Interviewer: The target is a response regulator from Pedobacter, and the binder is a nanobody. Residues are numbered sequentially along each chain.

Target sequence: MKRIIIVEDDEAISEATTLALEMSGHEVVVTNEVDSLFQLIYKFGPDIILMDYSIGNANGRKLCEEIKLELKYDNIKILLFSAAVSDESEFRNPLFKYFDGFVPKPYDLEDLLSKIDGQYEVN

Starting nanobody sequence: QVQLVESGGGLVQPGGRLRLSCAASGFTGSISVMQWYRQSPGTERELVAAIFLKSDDPDYGDSVKGRFTISRDNAKTTVYLEMNSLKPEDTATYYCSAVSSDTHYWGRGTQVTVSS

Co-folded model of the target and the binder:
Amino acid sequence: MKRIIIVEDDEAISEATTLALEMSGHEVVVTNEVDSLFQLIYKFGPDIILMDYSIGNANGRKLCEEIKLELKYDNIKILLFSAAVSDESEFRNPLFKYFDGFVPKPYDLEDLLSKIDGQYEVN
Amino acid sequence: QVQLVESGGGLVQPGGRLRLSCAASGFTGSISVMQWYRQSPGTERELVAAIFLKSDDPDYGDSVKGRFTISRDNAKTTVYLEMNSLKPEDTATYYCSAVSSDTHYWGRGTQVTVSS
Repeated sequence: MKRIIIVEDDEAISEATTLALEMSGHEVVVTNEVDSLFQLIYKFGPDIILMDYSIGNANGRKLCEEIKLELKYDNIKILLFSAAVSDESEFRNPLFKYFDGFVPKPYDLEDLLSKIDGQYEVN
Repeated sequence: QVQLVESGGGLVQPGGRLRLSCAASGFTGSISVMQWYRQSPGTERELVAAIFLKSDDPDYGDSVKGRFTISRDNAKTTVYLEMNSLKPEDTATYYCSAVSSDTHYWGRGTQVTVSS
């Protein structure tokens, strides 16, 4: 069981992903509001954040960097959740160095669940 | 039919400047992000710059930050890459890309060669 925040402004994607993760026994919270994200992290205490690259008016990569520079959040795994990165070679770009891994959109449900369960969280 | 057409590539000396353009057409859905990638023979494709069309926020790879500027013309769905202080390491085929409806589209590329 993992505590998961989904940071996503596409309601259909976030609803479908929430259902799939909850059916697998995970606890999920969704936000599309970047301004309150750090308060949500504090209150919810996530294990994993699924972070879209483009979140309404915000850059998810910059948010990931902000979170990772905070020492008290060292244990949070942040996965890039994006259509803009489709394979390992694109993810290896140093721009994404603060992400612990990625989940391409569209995703294979089995692949998503494997990455959430921590089998290969790095990259 | 969806098209991304790059232009503005060429041969330039080290320290020179180029401006690349990418014109998007034929998209039926909104475009969430437009990007520039580059690739040299024998290397993996590298993200150079991205611009998020809702926020107009740019993002740059570490190797080009401070030298390259991505921008766009909102009315035409045209994206530009201003390349300054060019180095031999910037030699590559530059590809425009766009994401629309969670599908990643690619242009055919334009060659940039930086040689003394």

Everything discussed here, structures and binding outcomes alike, comes from computational prediction; none of it was measured in an assay.

Interviewer: The first mutation is Phe52→Lys, in the binder's CDR2. Classify its predicted effect on interface affinity: enhancing, neutral or detrimental?

Designer: Detrimental, by the prediction, so the starting design remains the parent. There, the binder's Phe52 packs against the target's Tyr53, Ser54 and Asn59. With Lys52, the model finds no placement it can trust, so no new contacts can be described. A likely reason is that lysine brings a positive charge to a spot where the parent makes nonpolar contact.

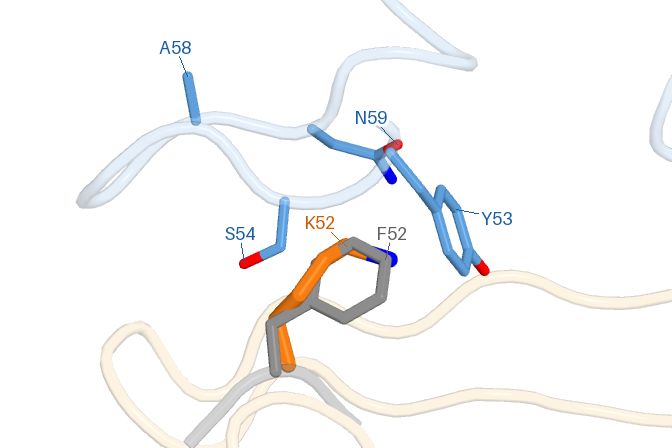
Phe52→Lys in close-up, with the old side chain in gray, the new one in orange and the target's Tyr53, Ser54, Ala58 and Asn59 in blue. Throughout, dashed lines are the polar contacts of just the one model drawn; the discussion ignores those that don't recur across predictions.

Interviewer: Next is Ser55→Asp, also in CDR2. Can this variant out-bind the parent in the predictions?

Designer: No, it is predicted to fall short, and the parent is unchanged. Its Ser55 is a small polar residue resting against the target's Asn57. The aspartate variant gives no dependable pose, so its contacts are unknown. The added negative charge may be what this spot tolerates poorly, since serine is already polar.

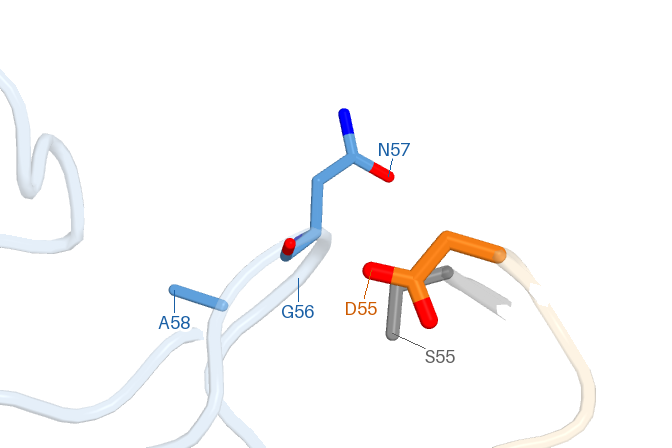
Ser55→Asp, with the variant laid onto the earlier design's pose, near the target's Gly56, Asn57 and Ala58.

Interviewer: Ala50→Ser is a small change at the start of CDR2. Does the variant show enhanced predicted affinity over the parent?

Designer: No, comparable, so the parent carries on without it. The binder's Ala50 only grazes the target's Tyr53. Ser50 packs against that tyrosine and hydrogen-bonds to it, yet the predicted affinity hardly moves. The contacts alone don't explain why the extra bond brings no gain.

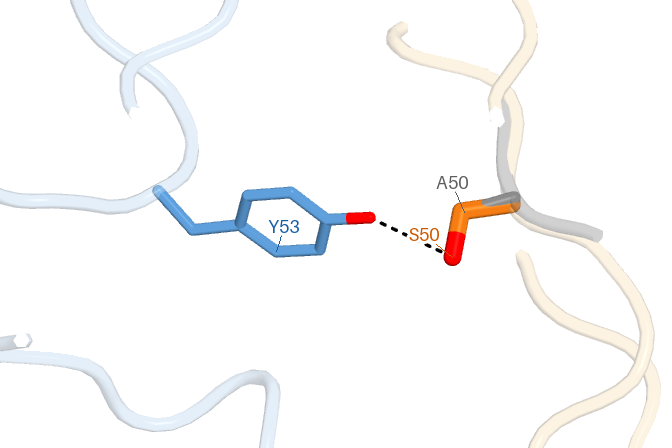
Ala50→Ser beside the target's Tyr53.

Interviewer: Now CDR3, with Val99→Asp. Is the predicted effect on affinity enhancing, neutral or detrimental?

Designer: Detrimental, as modelled; valine stays in the parent. Val99 lies against the target's Ala83 and Ala84, a small nonpolar surface. The model cannot place the Asp99 variant reliably. The simplest inference is that a charged side chain is a poor match for two alanines.

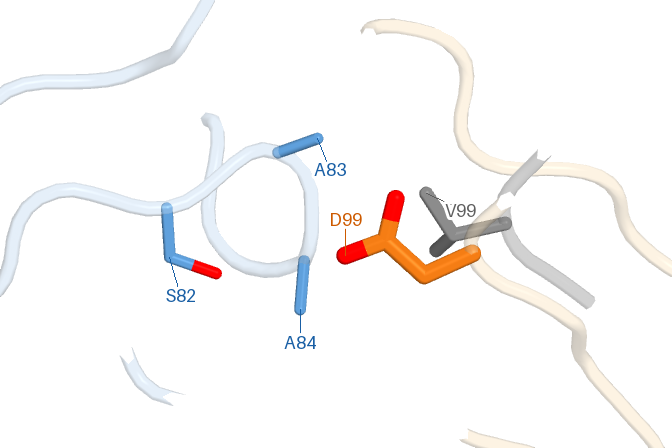
Val99→Asp near the target's Ser82, Ala83 and Ala84.

Interviewer: Back to position 52, this time with Phe52→Tyr. Can a tyrosine here out-bind the parent?

Designer: No, it is predicted to fall short, and Phe52 stays. The parent's phenylalanine touches the target's Tyr53, Ser54 and Asn59; for Tyr52 the model offers no firm pose. Tyrosine keeps the aromatic ring and adds a hydroxyl, so the extra polar group may be what fits badly.

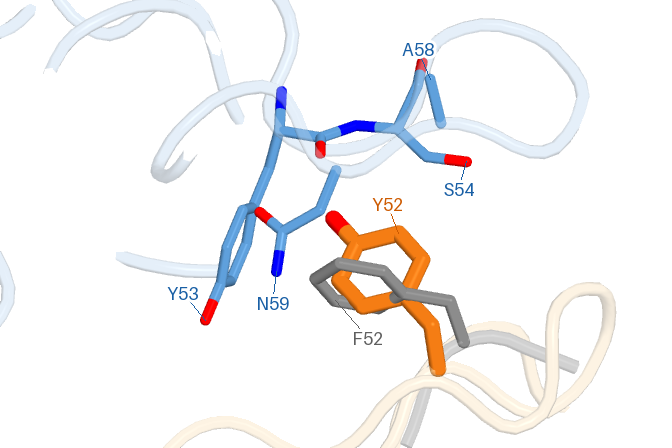
Phe52→Tyr facing the target's Tyr53, Ser54, Ala58 and Asn59.

Interviewer: Phe52→Val removes the ring altogether. Does that variant show enhanced predicted affinity over the parent?

Designer: Yes, enhanced, and by a large predicted margin, so the Val52 variant becomes the parent. The smaller valine still packs on the target's Tyr53, Ser54 and Asn59, the same residues phenylalanine touched. Nearby, the binder's Ser55 now reaches the target's Ala58, and the binder's Asp57 packs on Asn59 and Lys62. A compact nonpolar side chain probably suits this site better than a bulky ring.

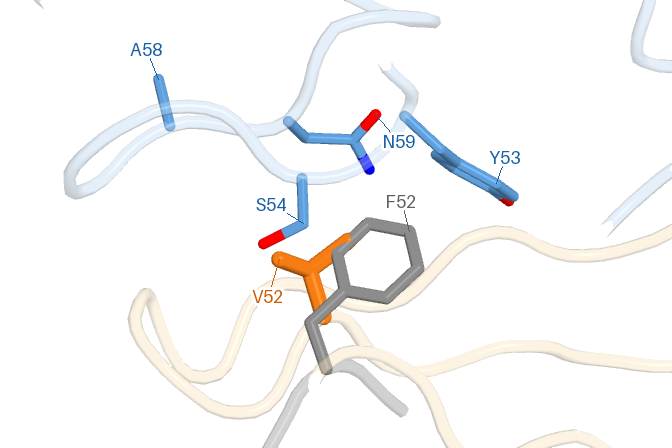
Phe52→Val with the target's Tyr53, Ser54, Ala58 and Asn59.

Interviewer: Val33→Ile lengthens a CDR1 side chain by one carbon. How would you classify the predicted effect: enhancing, neutral or detrimental?

Designer: Enhancing, according to the prediction, and Ile33 joins Val52 in the parent. Val33 makes only slight contact with the target's Ser54, whereas Ile33 packs on both Tyr53 and Ser54. The binder's Ala50 loses its own contact with Tyr53. The larger nonpolar side chain plausibly covers more of the target.

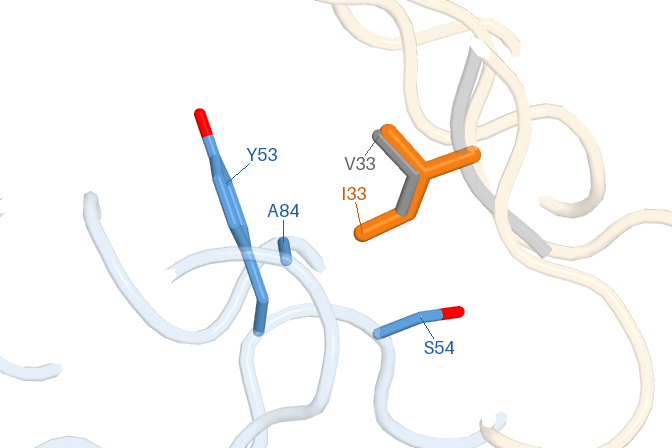
Val33→Ile near the target's Tyr53, Ser54 and Ala84.

Interviewer: In CDR3, Asp102→Val takes away a negative charge. Can the variant out-bind the parent?

Designer: No, it is predicted to tie, so Asp102 stays. In the parent, this aspartate forms a salt bridge with the target's Lys105 but also sits close to the acidic Glu8, Asp10 and Asp52. Val102 packs on Lys105 and Pro106 instead. Losing the attraction and the repulsion together may roughly cancel out. Elsewhere, the binder's Tyr37 loses a hydrogen bond to the backbone of Ala84, and its Glu44 no longer packs on Ser89.

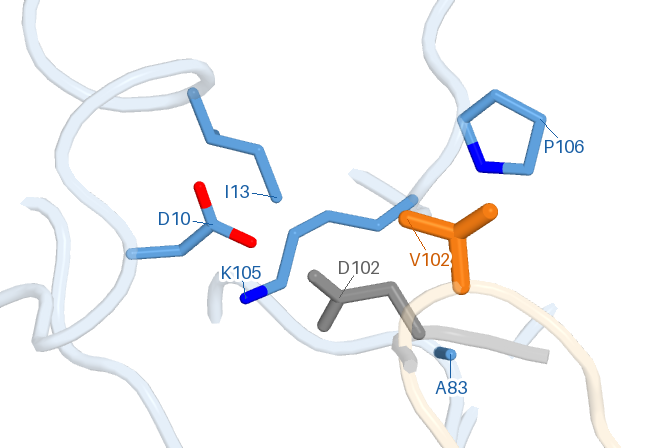
Asp102→Val among the target's Asp10, Ile13, Ala83, Lys105 and Pro106.

Interviewer: His104→Lys is also in CDR3. Does it show enhanced predicted affinity over the parent?

Designer: Yes, enhanced, and Lys104 is carried forward. The binder's His104 packs on the target's Ala84 and hydrogen-bonds to the backbone of Ala83. Lys104 keeps the packing, hydrogen-bonds to the backbone of Ala84 instead, and adds a salt bridge with the target's Glu90. That new pairing of opposite charges is the likeliest source of the gain.

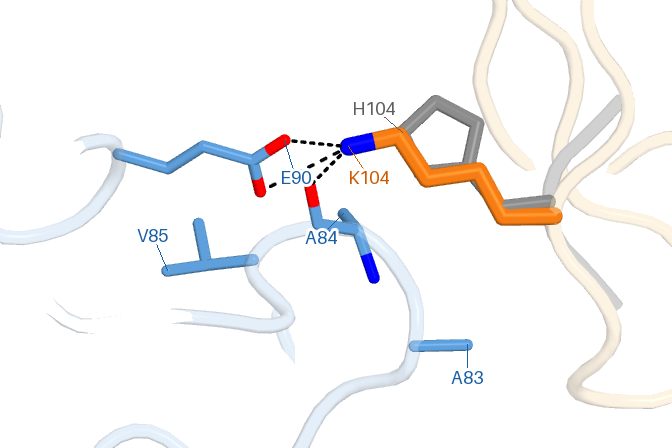
His104→Lys near the target's Ala83, Ala84, Val85 and Glu90.

Interviewer: Asp59→Gln swaps a charged CDR2 residue for a neutral one. Is the predicted effect enhancing, neutral or detrimental?

Designer: Detrimental, and heavily so in the prediction; the parent keeps Asp59. That aspartate forms a salt bridge with the target's Arg61, hydrogen-bonds to Tyr53 and Asn59, and packs on Arg61 and Leu95. With Gln59, the model reaches no pose worth reading. Glutamine is polar but carries no charge to pair with the arginine, which probably matters here.

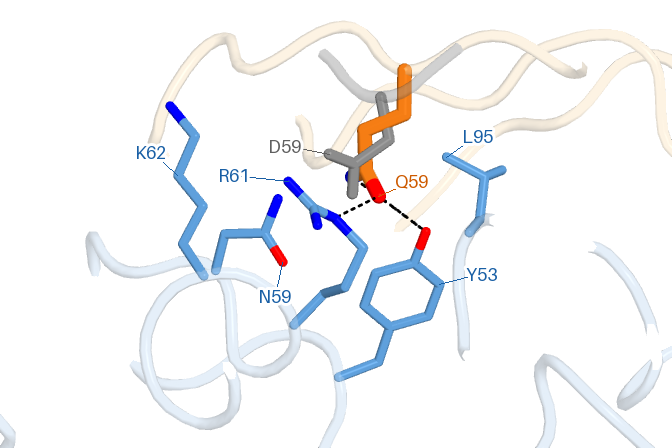
Asp59→Gln near the target's Tyr53, Asn59, Arg61, Lys62 and Leu95.

Interviewer: Four mutations come together next: Lys54→Gly and Pro58→Gly in CDR2, with Ser101→Gly and Asp102→Ser in CDR3. Can this variant out-bind the parent?

Designer: No, a tie is predicted, and none of the four is kept. The binder's Lys54 packs on the target's Gly56, while Gly54 makes only faint contact. Position 58 keeps its backbone hydrogen bond to Lys62. Ser101 has no steady contact to lose, and Gly101 just grazes Ala83. Ser102 still packs on Lys105 but gives up both the salt bridge and the nearby like charges. Tyr37 gains a hydrogen bond to the target's Glu90, and Ser55 stops packing on Asn57. Gains and losses may offset each other, but the set cannot show each mutation's share.

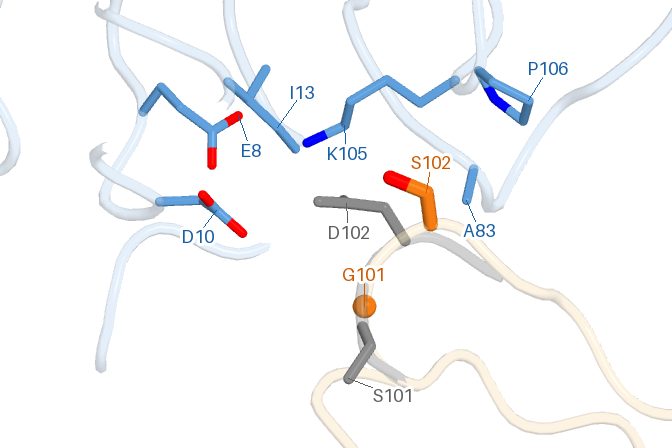
Ser101→Gly and Asp102→Ser near the target's Glu8, Asp10, Ile13, Ala83, Lys105 and Pro106.

Interviewer: Another CDR2 set: Val52→Ile, Leu53→Ile, Lys54→Ala and Pro58→Ala. Does it show enhanced predicted affinity over the parent?

Designer: Yes, enhanced, and all four mutations enter the parent. Ile52 packs on the same target residues as Val52: Tyr53, Ser54 and Asn59. Position 53 has no steady target contact before or after. Ala54 packs on Asn57, where Lys54 packed on Gly56, and position 58 keeps its backbone bond to Lys62. The backbone of the binder's Ser32 now hydrogen-bonds to Ser54, and the side chain of Ser55 to the backbone of Asn57. Those added bonds may help, though the gain belongs to the set, not to any one mutation.

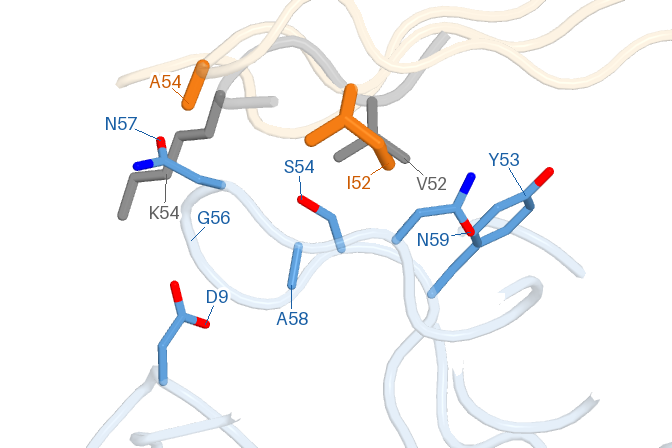
Val52→Ile and Lys54→Ala near the target's Asp9, Tyr53, Ser54, Gly56, Asn57, Ala58 and Asn59.

Interviewer: The next variant combines Ile52→Trp, Asp59→Trp, Val99→Ala and Lys104→Ile. Classify the predicted effect: enhancing, neutral or detrimental?

Designer: Detrimental, by a large predicted margin, so the parent stands. The whole pose shifts. Trp52 does gain hydrogen bonds to Asn59 and to the backbone of Tyr53, but Trp59 gives up the salt bridge with Arg61 and packs on Pro94 and Leu95. Ala99 loses the packing on Ala83 and Ala84, and Ile104 loses the salt bridge with Glu90. Two lost charge pairs are a plausible cause, though the mutations cannot be separated.

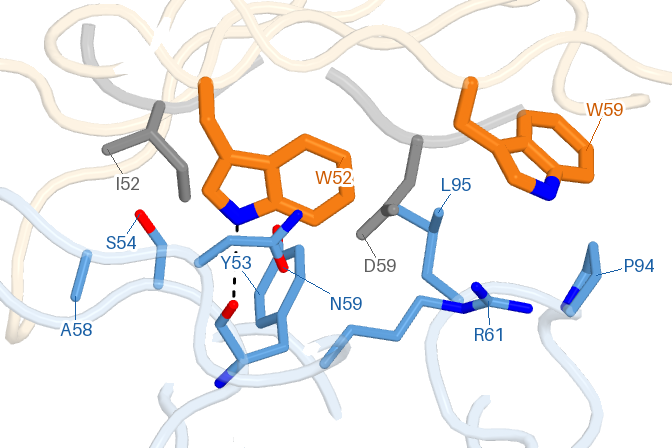
Ile52→Trp and Asp59→Trp near the target's Tyr53, Ser54, Ala58, Asn59, Arg61, Pro94 and Leu95.

Interviewer: Ala54→Lys restores the original residue at that position. Can it out-bind the parent?

Designer: No, it is predicted to tie, and Ala54 stays. Alanine packs on the target's Asn57; Lys54 packs on Gly56 and Asn57, and the binder's Ile52 also touches Asn57. Those extra contacts bring no clear predicted benefit. Lysine's charge has no recorded partner here, which may be why.

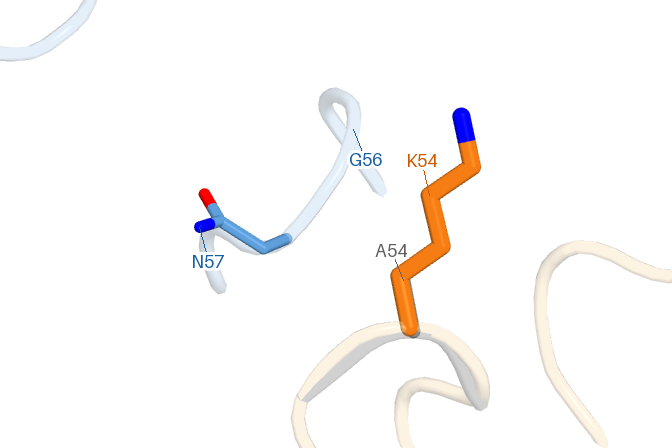
Ala54→Lys near the target's Gly56 and Asn57.

Interviewer: Ser32→Gln places a longer polar side chain in CDR1. Does it show enhanced predicted affinity over the parent?

Designer: No, comparable, so Ser32 remains. The contact here is a hydrogen bond from the binder's own backbone to the target's Ser54, and it persists with Gln32. Because the side chain isn't making that bond, its identity plausibly matters little in this swap.

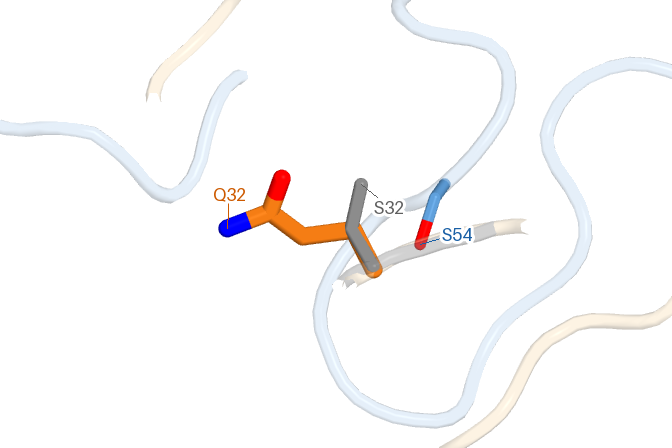
Ser32→Gln beside the target's Ser54.

Interviewer: Ile52→Tyr tests tyrosine again, now in the improved parent. Enhancing, neutral or detrimental?

Designer: Detrimental, and the predicted loss is large; Ile52 stays. Tyr52 still packs on the target's Tyr53, Ser54 and Asn59, and even gains a hydrogen bond to Asn59, as does the binder's Asp57. But Ser32 loses its backbone bond to Ser54, Ile33 its packing on Ala84, and Gln35 its hydrogen bond to the backbone of Ala84. The bulkier, more polar side chain may disturb its neighbors, though the contacts don't fully account for so large a drop.

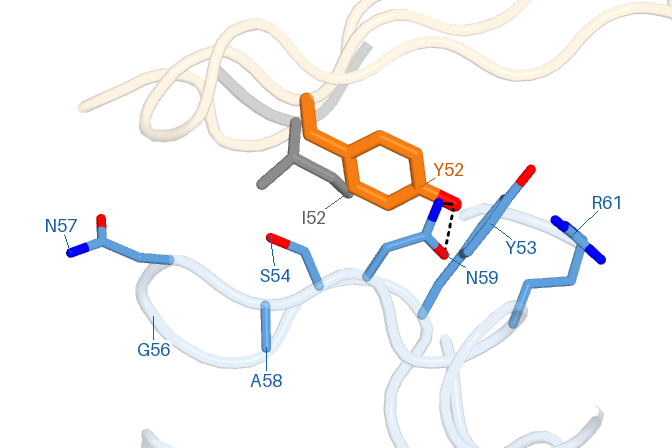
Ile52→Tyr near the target's Tyr53, Ser54, Gly56, Asn57, Ala58, Asn59 and Arg61.

Interviewer: One more combination: Ser32→Tyr, Ile52→Lys, Asp59→Pro and Val99→Ile. Can it out-bind the parent?

Designer: No, it is predicted to fall far short, and the parent is kept. The model gives no trustworthy pose, so the new contacts can't be read. At stake are Ser32's backbone bond to Ser54, Ile52's nonpolar packing, Asp59's salt bridge with Arg61 and Val99's contact with the two alanines. Proline cannot replace aspartate's charge, a plausible part of the loss, but the mutations aren't separable.

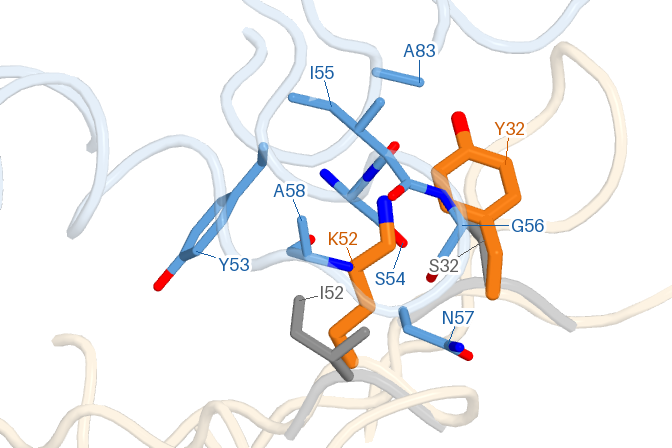
Ser32→Tyr and Ile52→Lys, with the variant laid onto the earlier design's pose, near the target's Tyr53, Ser54, Ile55, Gly56, Asn57, Ala58 and Ala83.

Interviewer: Which design stands at the end?

Designer: The parent that carries Ile33, Ile52, Ile53, Ala54, Ala58 and Lys104. It is predicted to bind far better than the starting design.

Final nanobody sequence: QVQLVESGGGLVQPGGRLRLSCAASGFTGSISIMQWYRQSPGTERELVAAIIIASDDADYGDSVKGRFTISRDNAKTTVYLEMNSLKPEDTATYYCSAVSSDTKYWGRGTQVTVSS

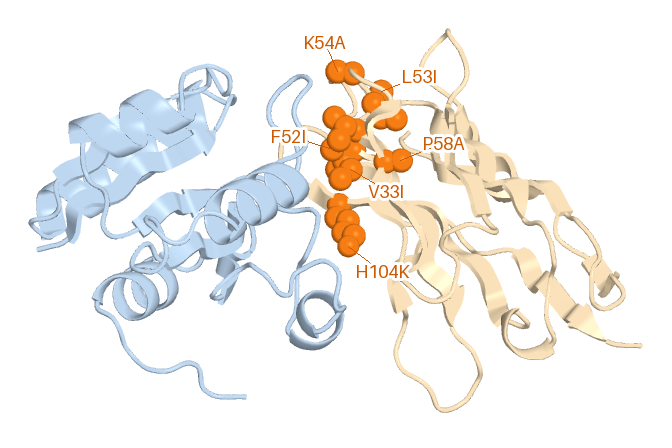
The whole final complex, with the target in pale blue, the binder in pale orange and the side chains that differ from the start as orange spheres.

Interviewer: So what does this target want from a binder?

Designer: At position 52, the predictions favor a compact, nonpolar side chain against the target's Tyr53, Ser54 and Asn59. Valine clearly beats phenylalanine there, and isoleucine works within a favorable set. Tyrosine is best avoided, as is lysine; tryptophan appears only in a losing combination. Position 33 favors isoleucine over valine.

Charge matters where it finds a partner. Position 59 favors aspartate, facing Arg61, and every replacement tried there loses heavily, though only glutamine was tested alone. Position 104 favors lysine, which can pair with Glu90. Position 99 favors a nonpolar residue such as valine against Ala83 and Ala84, and aspartate is one to avoid. Position 55 favors serine over aspartate beside Asn57.

Other positions look more forgiving. Serine does as well as alanine at 50, glutamine as well as serine at 32, and lysine as well as alanine at 54. Valine matches aspartate at 102, where Lys105 attracts the acid and the target's own acidic residues repel it. The broader lesson is that an added contact doesn't guarantee a better prediction: it has to come without disturbing the contacts around it.